The target is a homing endonuclease LAGLIDADG domain-containing protein.

Target sequence: MLFVKLEPGYILGFVEGEGTFNLVRYPEGRIRPQFLVFNTNREILESIKETLKVNAPIFEVSRVEDLIKRTKNTYRLQVRSKEDLVKVVRFFEKRRPIVKRDDYKIFKDCFDNWITKR

Starting antibody Fv, numbered sequentially along each chain: VH: QVQLQETGGGLVQPGASMKLSCKASGFNFDLYDMYWVRQRPGQGLEWVAWIEALTDGTDYNDKVKGRATITRDTSSNTAYLQMSSLTSEDTAVYYCARDLAGFDYWGQGTTVTVSS VL: DIVLTQTPLTLPVSPGQRATISCRASQSLLSEGITNLQWYQQKPGQPPKLLVYWASKLASGVPARFSGSGSGTDFTLTIHPVEPEDFATYFCQQGRKLPLTFGGGTKLEIK

The predicted pose of the binder on its target:
């Protein structure tokens, strides 16, 4: 399947609007970083996935308000693996978020802690 | 900007119930764990309840377990705390807080006073 | 439950001086490479404000005069130099295990 390779500036702008850098807390106390991108257009998420060279899954998300407001389903690209997050960090270390810089800092601190622990 | 706003506090009688609301804006509400933390007059901070992002898993302080329920409505970006069988020990300022690495955003708090 | 004990309860200092606040945990706060100890500032009539996460990481927008240190069970928050706006109550908090717990607070006062 071929998807359009996106310009780096487009991805940065898209993530500032539609992306999230945050953490997952597991019941046993592990804390792990995650990177999420939401959109109603699955194809743009596939293009982001191909451009970043990540293998992360894309989930379909349905909400009750979508039925009431006649809105399209939303898709979520969900990046959690160490291998894929290395690629996400490489991308955004060269292109630091402005709007989401505080969340990115915390995400990056968590990632750095995880990568050094082995 | 990230903002949290609590409502629903006030004067209540012992044995009554309350329902507090926490309206969120400026971030993707569904993706963050939310907490309720309270502070008795002139005292420290005490965790009350937690709701897990995406899964809606919950847990409670033993002091409120069995009479407290934390919920959220992602369509309105609102978290709720409902408590029953209130006593004077529940008199406090109730805060909601977003969890990322620690509680990076708090509401202004809503005061619940349980009359004796 | 993890008990956090803060000392001192009240710390009088003059602006320009160094303030050091201690927090001791009943169990190690280290898990999977993260020391899950936070510091908050609270002024009267206001919610707490996050200053430090994971023992030593400054939260965004927090001045560099604040620093956190420590590992395992013994932690400190240092303010140097103390500014007039820093007179407040400070709380430590552990996030390693439920129930999440807070220290009893340290009131930083003008002397």
């Amino acid at each position: 399947m071929l998807f359009v390779k996106l310009e780096p500036g487009y991805i940065l702008g898209f993530v500032e609007g539609e992306g999230t850098f945050n953490l997952v807390r597991y019941p046993e106390g592990r804390i792990r970083p995650q990177f999420l991108v939401f959109n109603t257009n699955r194809e743009i998420l596939e293009s982001i996935k191909e451009t970043l060279k990540v293998n992360a899954p894309i989930f379909e998300v349905s909400r009750v308000e979508d039925l009431i407001k006649r809105t399209k389903n939303t898709y979520r690209l969900q990046v959690r693996s160490k291998e894929d997050l290395v690629k996400v960090v490489r991308f955004f270390e060269k292109r630091r978020p402005i709007v989401k810089r505080d969340d990115y800092k915390i995400f990056k601190d968590c990632f750095d802690n995880w990568i050094t622990k082995r | 900007q990230v903002q949290l706003q609590e409502t629903g506090g006030g004067l209540v009688q012992p044995g009554a119930s309350m329902k507090l609301s926490c309206k969120a804006s400026g971030f993707n509400f569904d993706l963050y764990d939310m907490y309720w933390v309270r502070q008795r007059p002139g005292q420290g901070l005490e965790w009350v309840a937690w709701i897990e992002a995406l899964t809606d898993g919950t847990d409670y302080n033993d002091k409120v377990k069995g009479r407290a329920t934390i919920t959220r409505d992602t369509s309105s970006n609102t978290a709720y705390l409902q408590m029953s069988s209130l006593t004077s020990e529940d008199t406090a300022v109730y805060y909601c807080a977003r969890d990322l690495a620690g509680f990076d955003y708090w509401g202004q708090g809503t005061t619940v006073t349980v009359s004796s | 439950d993890i008990v956090l004990t803060q000392t001192p309860l009240t710390l009088p200092v003059s602006p320009g001086q160094r303030a050091t606040i201690s927090c001791r945990a009943s169990q190690s706060l280290l898990s999977e490479g993260i020391t899950n100890l936070q510091w908050y500032q609270q002024k009267p009539g206001q919610p707490p404000k996050l200053l430090v996460y994971w023992a030593s990481k400054l939260a965004s927008g927090v001045p560099a005069r604040f620093s956190g240190s420590g590992s395992g069970t013994d932690f400190t928050l240092t303010i140097h130099p103390v500014e007039p706006e820093d007179f407040a109550t400070y709380f430590c908090q552990q996030g390693r295990k439920l129930p999440l717990t807070f220290g009893g607070g340290t009131k930083l006062e003008i002397k």

All structures and effects on binding described here are computed predictions, plausible estimates rather than measurements.

## Round 1

Light-chain G33Q in CDR-L1 and S60D in CDR-L2 together score far below the starting design, our first baseline. G33 only grazed target N113 and K117, while S60 hydrogen-bonded to target D102. The mutant has no reliably predicted pose. Aspartate might repel D102, and glutamine might not fit where glycine did, but the pair cannot separate these effects.

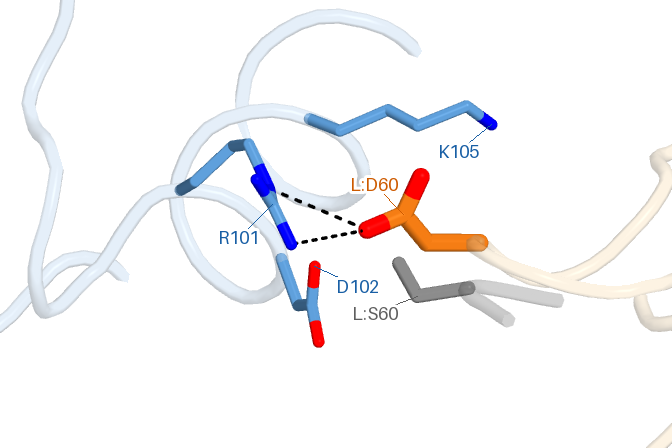
Light-chain S60D near target R101, D102 and K105, with the old side chain gray, the new one orange and target residues blue. These views use one predicted model apiece and draw its polar contacts as dashes; the text follows the consensus of the predictions, so the two can differ.

## Round 2

With light-chain N36L and S60T, the modelled interaction is essentially unchanged. Leucine in CDR-L1 packs against target I31, which asparagine hardly reached. Threonine retains a hydroxyl and the hydrogen bond to target D102, so position 60 appears to accept either small alcohol. The baseline stays.

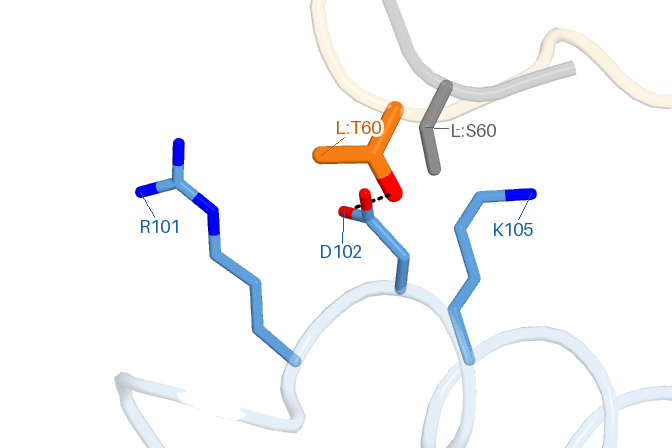
Light-chain S60T beside target R101, D102 and K105.

## Round 3

Heavy-chain N28D with light-chain S31A scores level with the baseline and is set aside. In CDR-H1, D28 replaces faint contacts with a hydrogen bond to target T20 and a salt bridge to target K100. Light-chain A31, like serine, just brushes target G29. The new polar bonds may only repay the cost of displacing water.

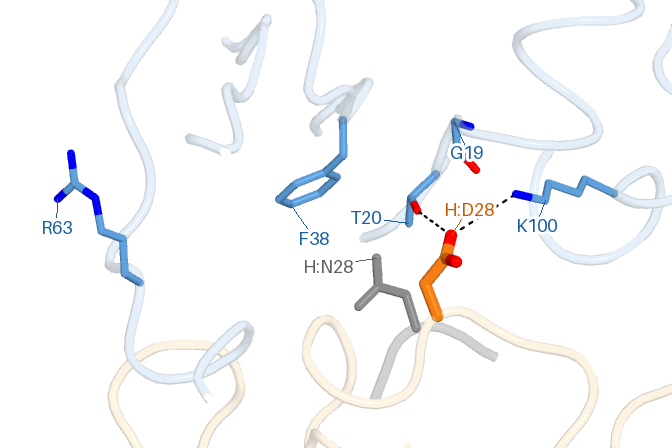
Heavy-chain N28D among target G19, T20, F38, R63 and K100.

## Round 4

Light-chain G33W alone is expected to give a weaker binder, and is dropped. Glycine sat at the edge of target N113 and K117; with tryptophan, the pose becomes uncertain. Both replacements at this position accompany that uncertainty, suggesting that the loop needs glycine's small size or backbone freedom.

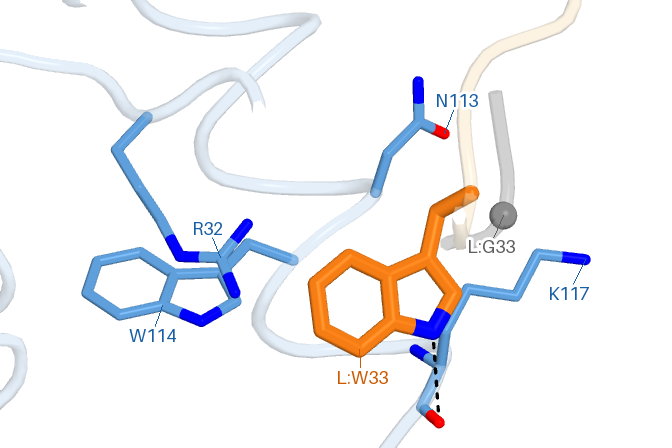
Light-chain G33W near target R32, N113, W114 and K117.

## Round 5

Heavy-chain Y32Q and L100R leave the predicted strength about where it was. Y32 packed against target T20 and N22 and hydrogen-bonded to D103, whereas glutamine only skims N22. In CDR-H3, L100 lay against target N22, L23, D103 and I106; arginine keeps only D103, forming a salt bridge.

Heavy-chain R98 loses its own bridge to that aspartate, and heavy-chain A101 leaves target I106. Heavy-chain D104 is no longer close to D103, and this relief of repulsion may help offset the losses. Neither mutation is kept.

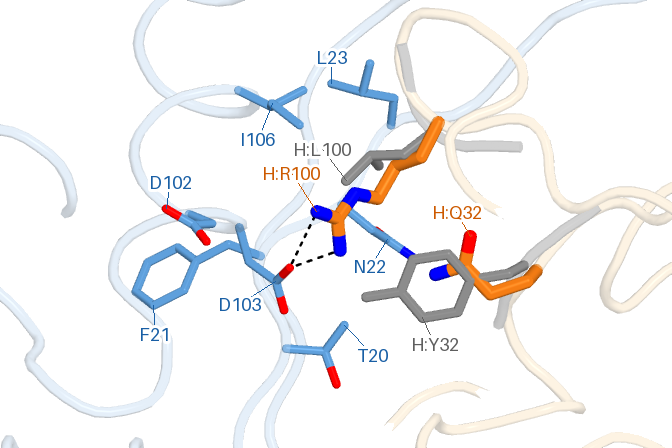
Heavy-chain L100R and Y32Q with target T20, N22, L23, D103 and I106.

## Round 6

Combining heavy-chain R98A and light-chain I34F makes the modelled interaction much weaker. R98 formed a salt bridge with target D103, and I34 rested against target I31. Alanine cannot pair with a charge, and phenylalanine may be too bulky, but no dependable pose emerges to tell us which matters. Both are discarded.

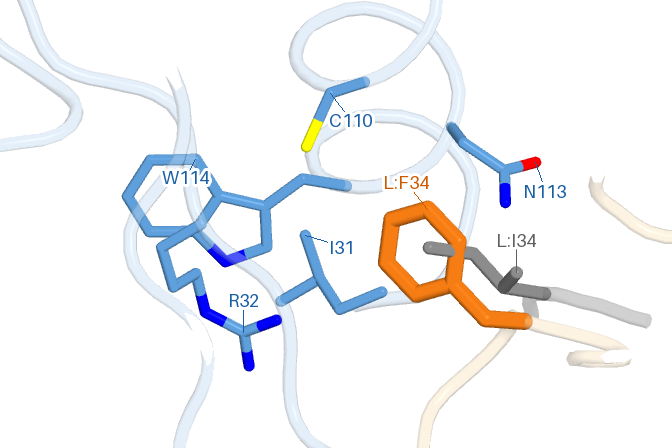
Light-chain I34F near target I31, R32, C110, N113 and W114.

## Round 7

Heavy-chain L31N scores far above the baseline and replaces it. Asparagine preserves leucine's packing against target strand residues T20, L36 and F38, along with the backbone hydrogen bond to N22, and adds a hydrogen bond to T20. Nearby, heavy-chain N28 gains hydrogen bonds to target T20 and K100. A more compact, less greasy residue plausibly lets CDR-H1 settle better on this partly polar surface.

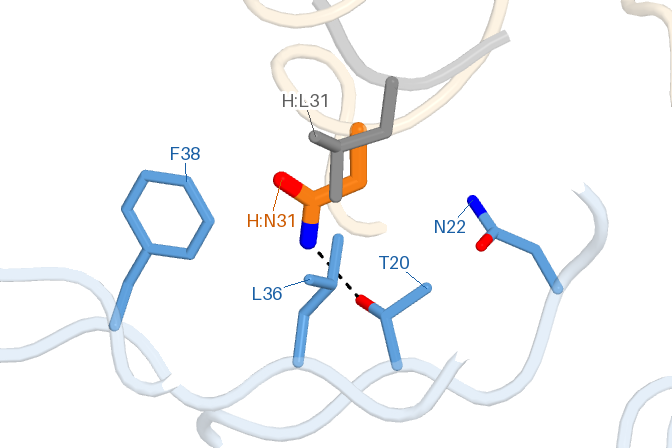
Heavy-chain L31N against target T20, N22, L36 and F38.

## Round 8

Light-chain E32D and N36T produce no clear change in predicted binding. Aspartate keeps glutamate's packing on target R30, salt bridge to R32 and backbone hydrogen bond to N113, and adds a bridge to K117. Light-chain I34 now meets N113 too, while T36 remains as peripheral as asparagine was. The added contacts bring no net benefit, so the baseline holds.

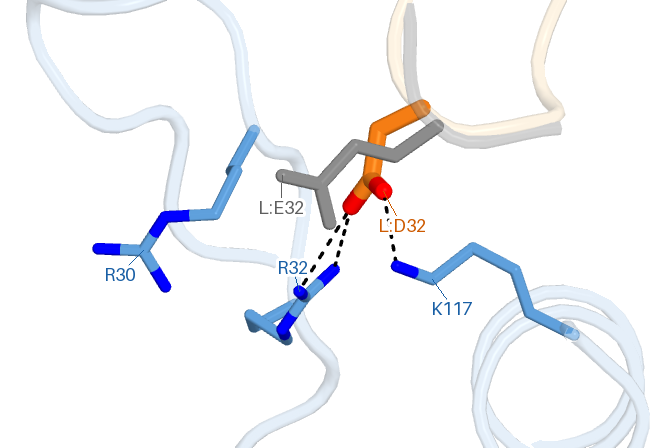
Light-chain E32D with target R30, R32 and K117.

## Round 9

The design with heavy-chain Y32F and light-chain E32D is expected to be a stronger binder, and becomes the baseline. Phenylalanine keeps the ring against target T20 and N22 but gives up the hydrogen bond to D103, which thus seems dispensable. Light-chain D32 again bridges target R32 and K117. Comparison with round 8 hints that Y32F contributes, although neither mutation is tested alone.

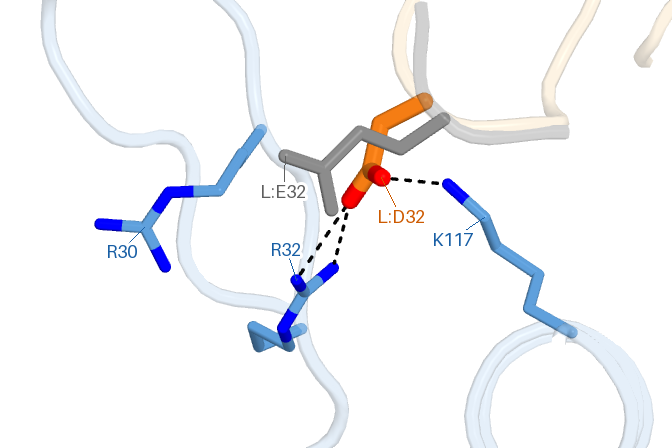
Light-chain E32D alongside target R30, R32 and K117.

## Round 10

With heavy-chain D30R and light-chain S31V, the modelled interaction gets stronger, and both carry forward. Heavy-chain D30 originally paired with target R63 but has no consistent contact in the current baseline. Arginine lays its long side chain against target F38, despite bringing its positive charge near R63. Valine packs against target G29 and R30, where serine only grazed E28 and G29. Added packing at either site could explain the gain.

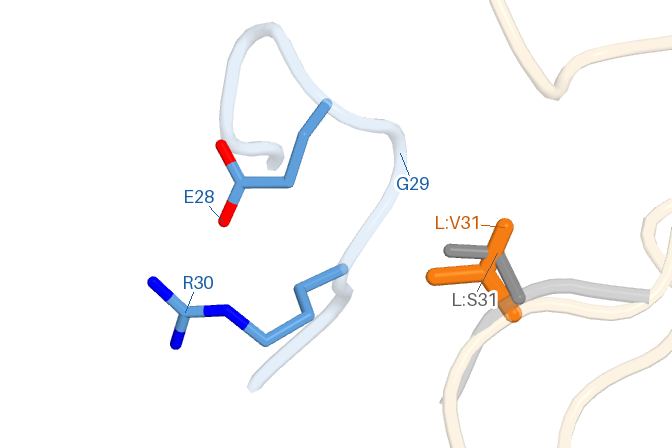
Light-chain S31V beside target E28, G29 and R30.

## Round 11

Light-chain W54V and K57R, both in CDR-L2, score below the baseline and are not retained. Tryptophan covered target L23, D109 and C110; valine makes no lasting contact. R57 adds a salt bridge to target D109, where lysine only packed.

Elsewhere, heavy-chain L100 and A101 lose target L23 and I106 respectively, and light-chain D32 loses its bond to N113. The large ring probably supports neighbouring contacts in a way the new charge pair cannot replace.

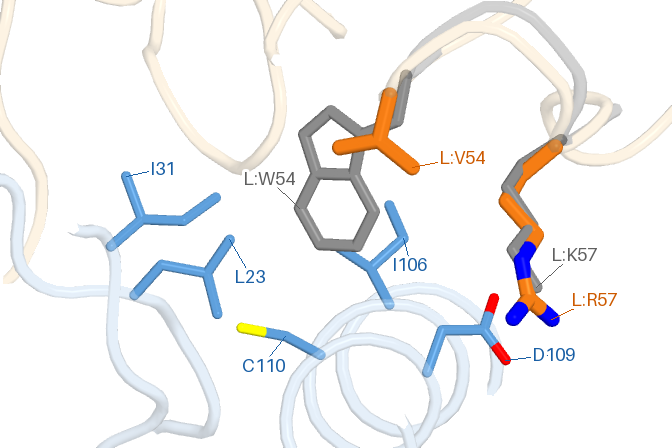
Light-chain W54V and K57R with target L23, I31, I106, D109 and C110.

## Round 12

Heavy-chain F32V plus L100S is expected to be a weaker binder, so the baseline stands. Valine loses the ring's packing on target T20 and scarcely reaches N22. Serine gives up leucine's contacts with target N22, L23, D103 and I106, making only a backbone hydrogen bond to R25. Lost packing is the likely cost, here without the compensating charge that arginine supplied in round 5.

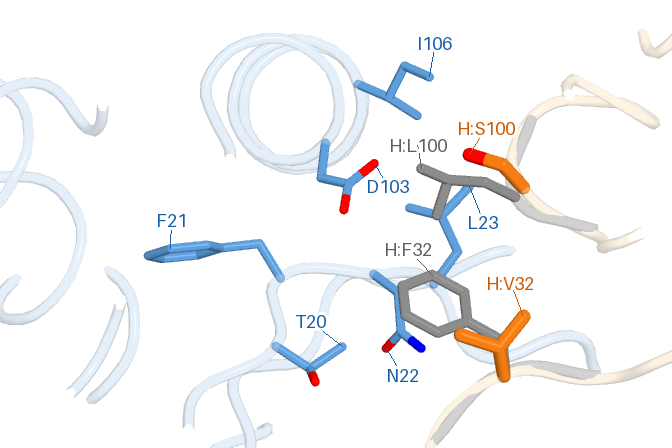
Heavy-chain L100S and F32V near target T20, N22, L23, D103 and I106.

## Round 13

Light-chain R96Y in CDR-L3 scores much the same as the baseline and is left out. Arginine was marginally in touch with target E28 and G29. Tyrosine packs against G29 and makes a backbone hydrogen bond to target R25, but heavy-chain D99 loses its salt bridge to R25. The changes may simply cancel.

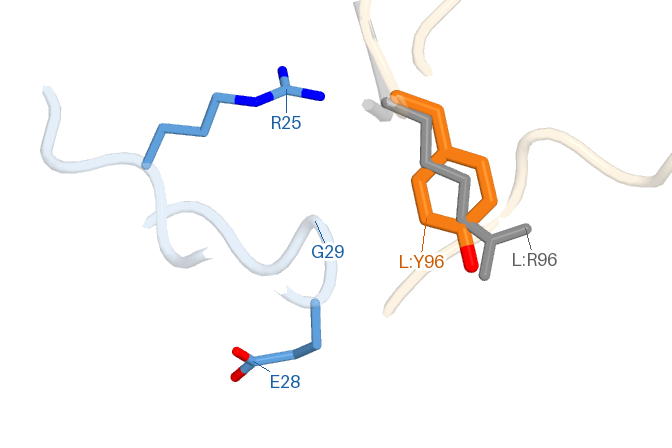
Light-chain R96Y beside target R25, E28 and G29.

## Round 14

The modelled interaction weakens with heavy-chain N31F and light-chain D32W, and neither is adopted. Phenylalanine extends the packing to target R76 but loses the hydrogen bond to T20. Heavy-chain N28 also loses its bond to the target G17 backbone, and heavy-chain L54 leaves F38. Tryptophan keeps the contacts with target R30 and N113 but cannot form aspartate's salt bridge to R32. Crowding, lost charge pairing or both could be responsible.

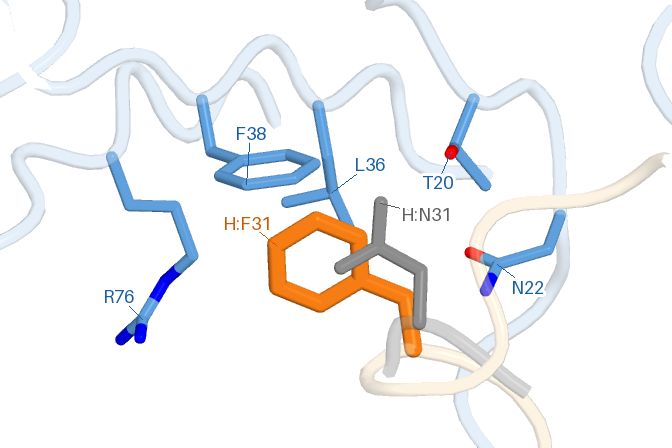
Heavy-chain N31F among target T20, N22, L36, F38 and R76.

## Round 15

Heavy-chain N31P with light-chain G95A scores on a par with the baseline, which remains in place. Proline still packs against target T20 and F38 and keeps the backbone bond to N22. It loses target L36, and neither it nor heavy-chain N28 hydrogen-bonds to T20. Light-chain A95 preserves glycine's backbone bond to target R25, while light-chain K57 leaves D109. This tolerance suggests that compactness at heavy-chain 31 may matter more than the bond to T20.

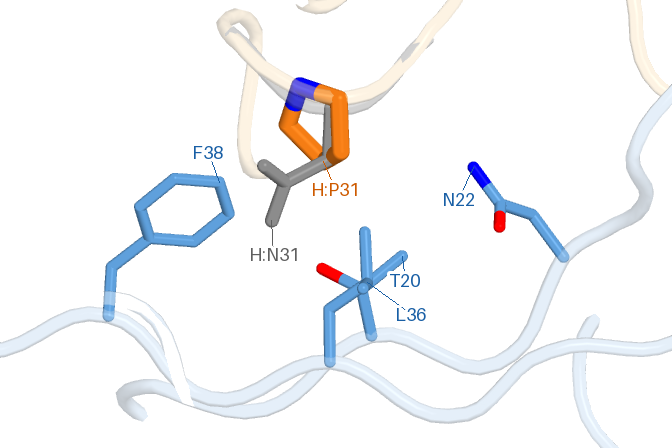
Heavy-chain N31P against target T20, N22, L36 and F38.

## The final design

The best design is the round 10 baseline, carrying heavy-chain D30R, L31N and Y32F with light-chain S31V and E32D. It has a confidently predicted interface and is expected to be a much stronger binder than the start.

Final sequences: VH: QVQLQETGGGLVQPGASMKLSCKASGFNFRNFDMYWVRQRPGQGLEWVAWIEALTDGTDYNDKVKGRATITRDTSSNTAYLQMSSLTSEDTAVYYCARDLAGFDYWGQGTTVTVSS VL: DIVLTQTPLTLPVSPGQRATISCRASQSLLVDGITNLQWYQQKPGQPPKLLVYWASKLASGVPARFSGSGSGTDFTLTIHPVEPEDFATYFCQQGRKLPLTFGGGTKLEIK

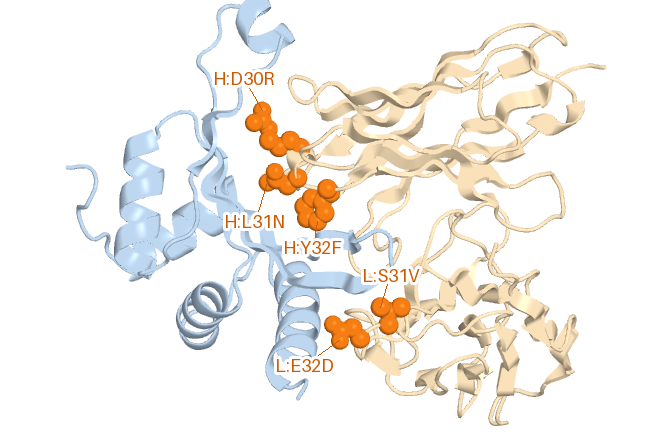
The whole final complex, with the target pale blue, the binder pale orange and side chains that differ from the start as orange spheres.

## What this target wants

On the target strands around T20, N22, L36 and F38, the predictions favor a compact residue at heavy-chain 31, with asparagine the best-supported choice. The top design flanks it with arginine at 30 and phenylalanine at 32.

Where target L23 meets the helical residues D103 to C110, they favor keeping the hydrophobic bulk of heavy-chain L100 and light-chain W54. Polar partners surround this patch: heavy-chain R98 for target D103, light-chain Y53 for K105 and D109, and serine or threonine at light-chain 60 for D102. CDR-L1 appears best served by valine at 31, an acid at 32 facing target R32, glycine at 33 and isoleucine at 34.

The predictions argue against bulk at light-chain 33. More tentatively, since these mutations came in pairs, they discourage large rings at heavy-chain 31 or light-chain 32 and 34, an acid facing target D102, and small side chains replacing the main packing residues. An extra salt bridge is no guarantee of a stronger modelled interaction.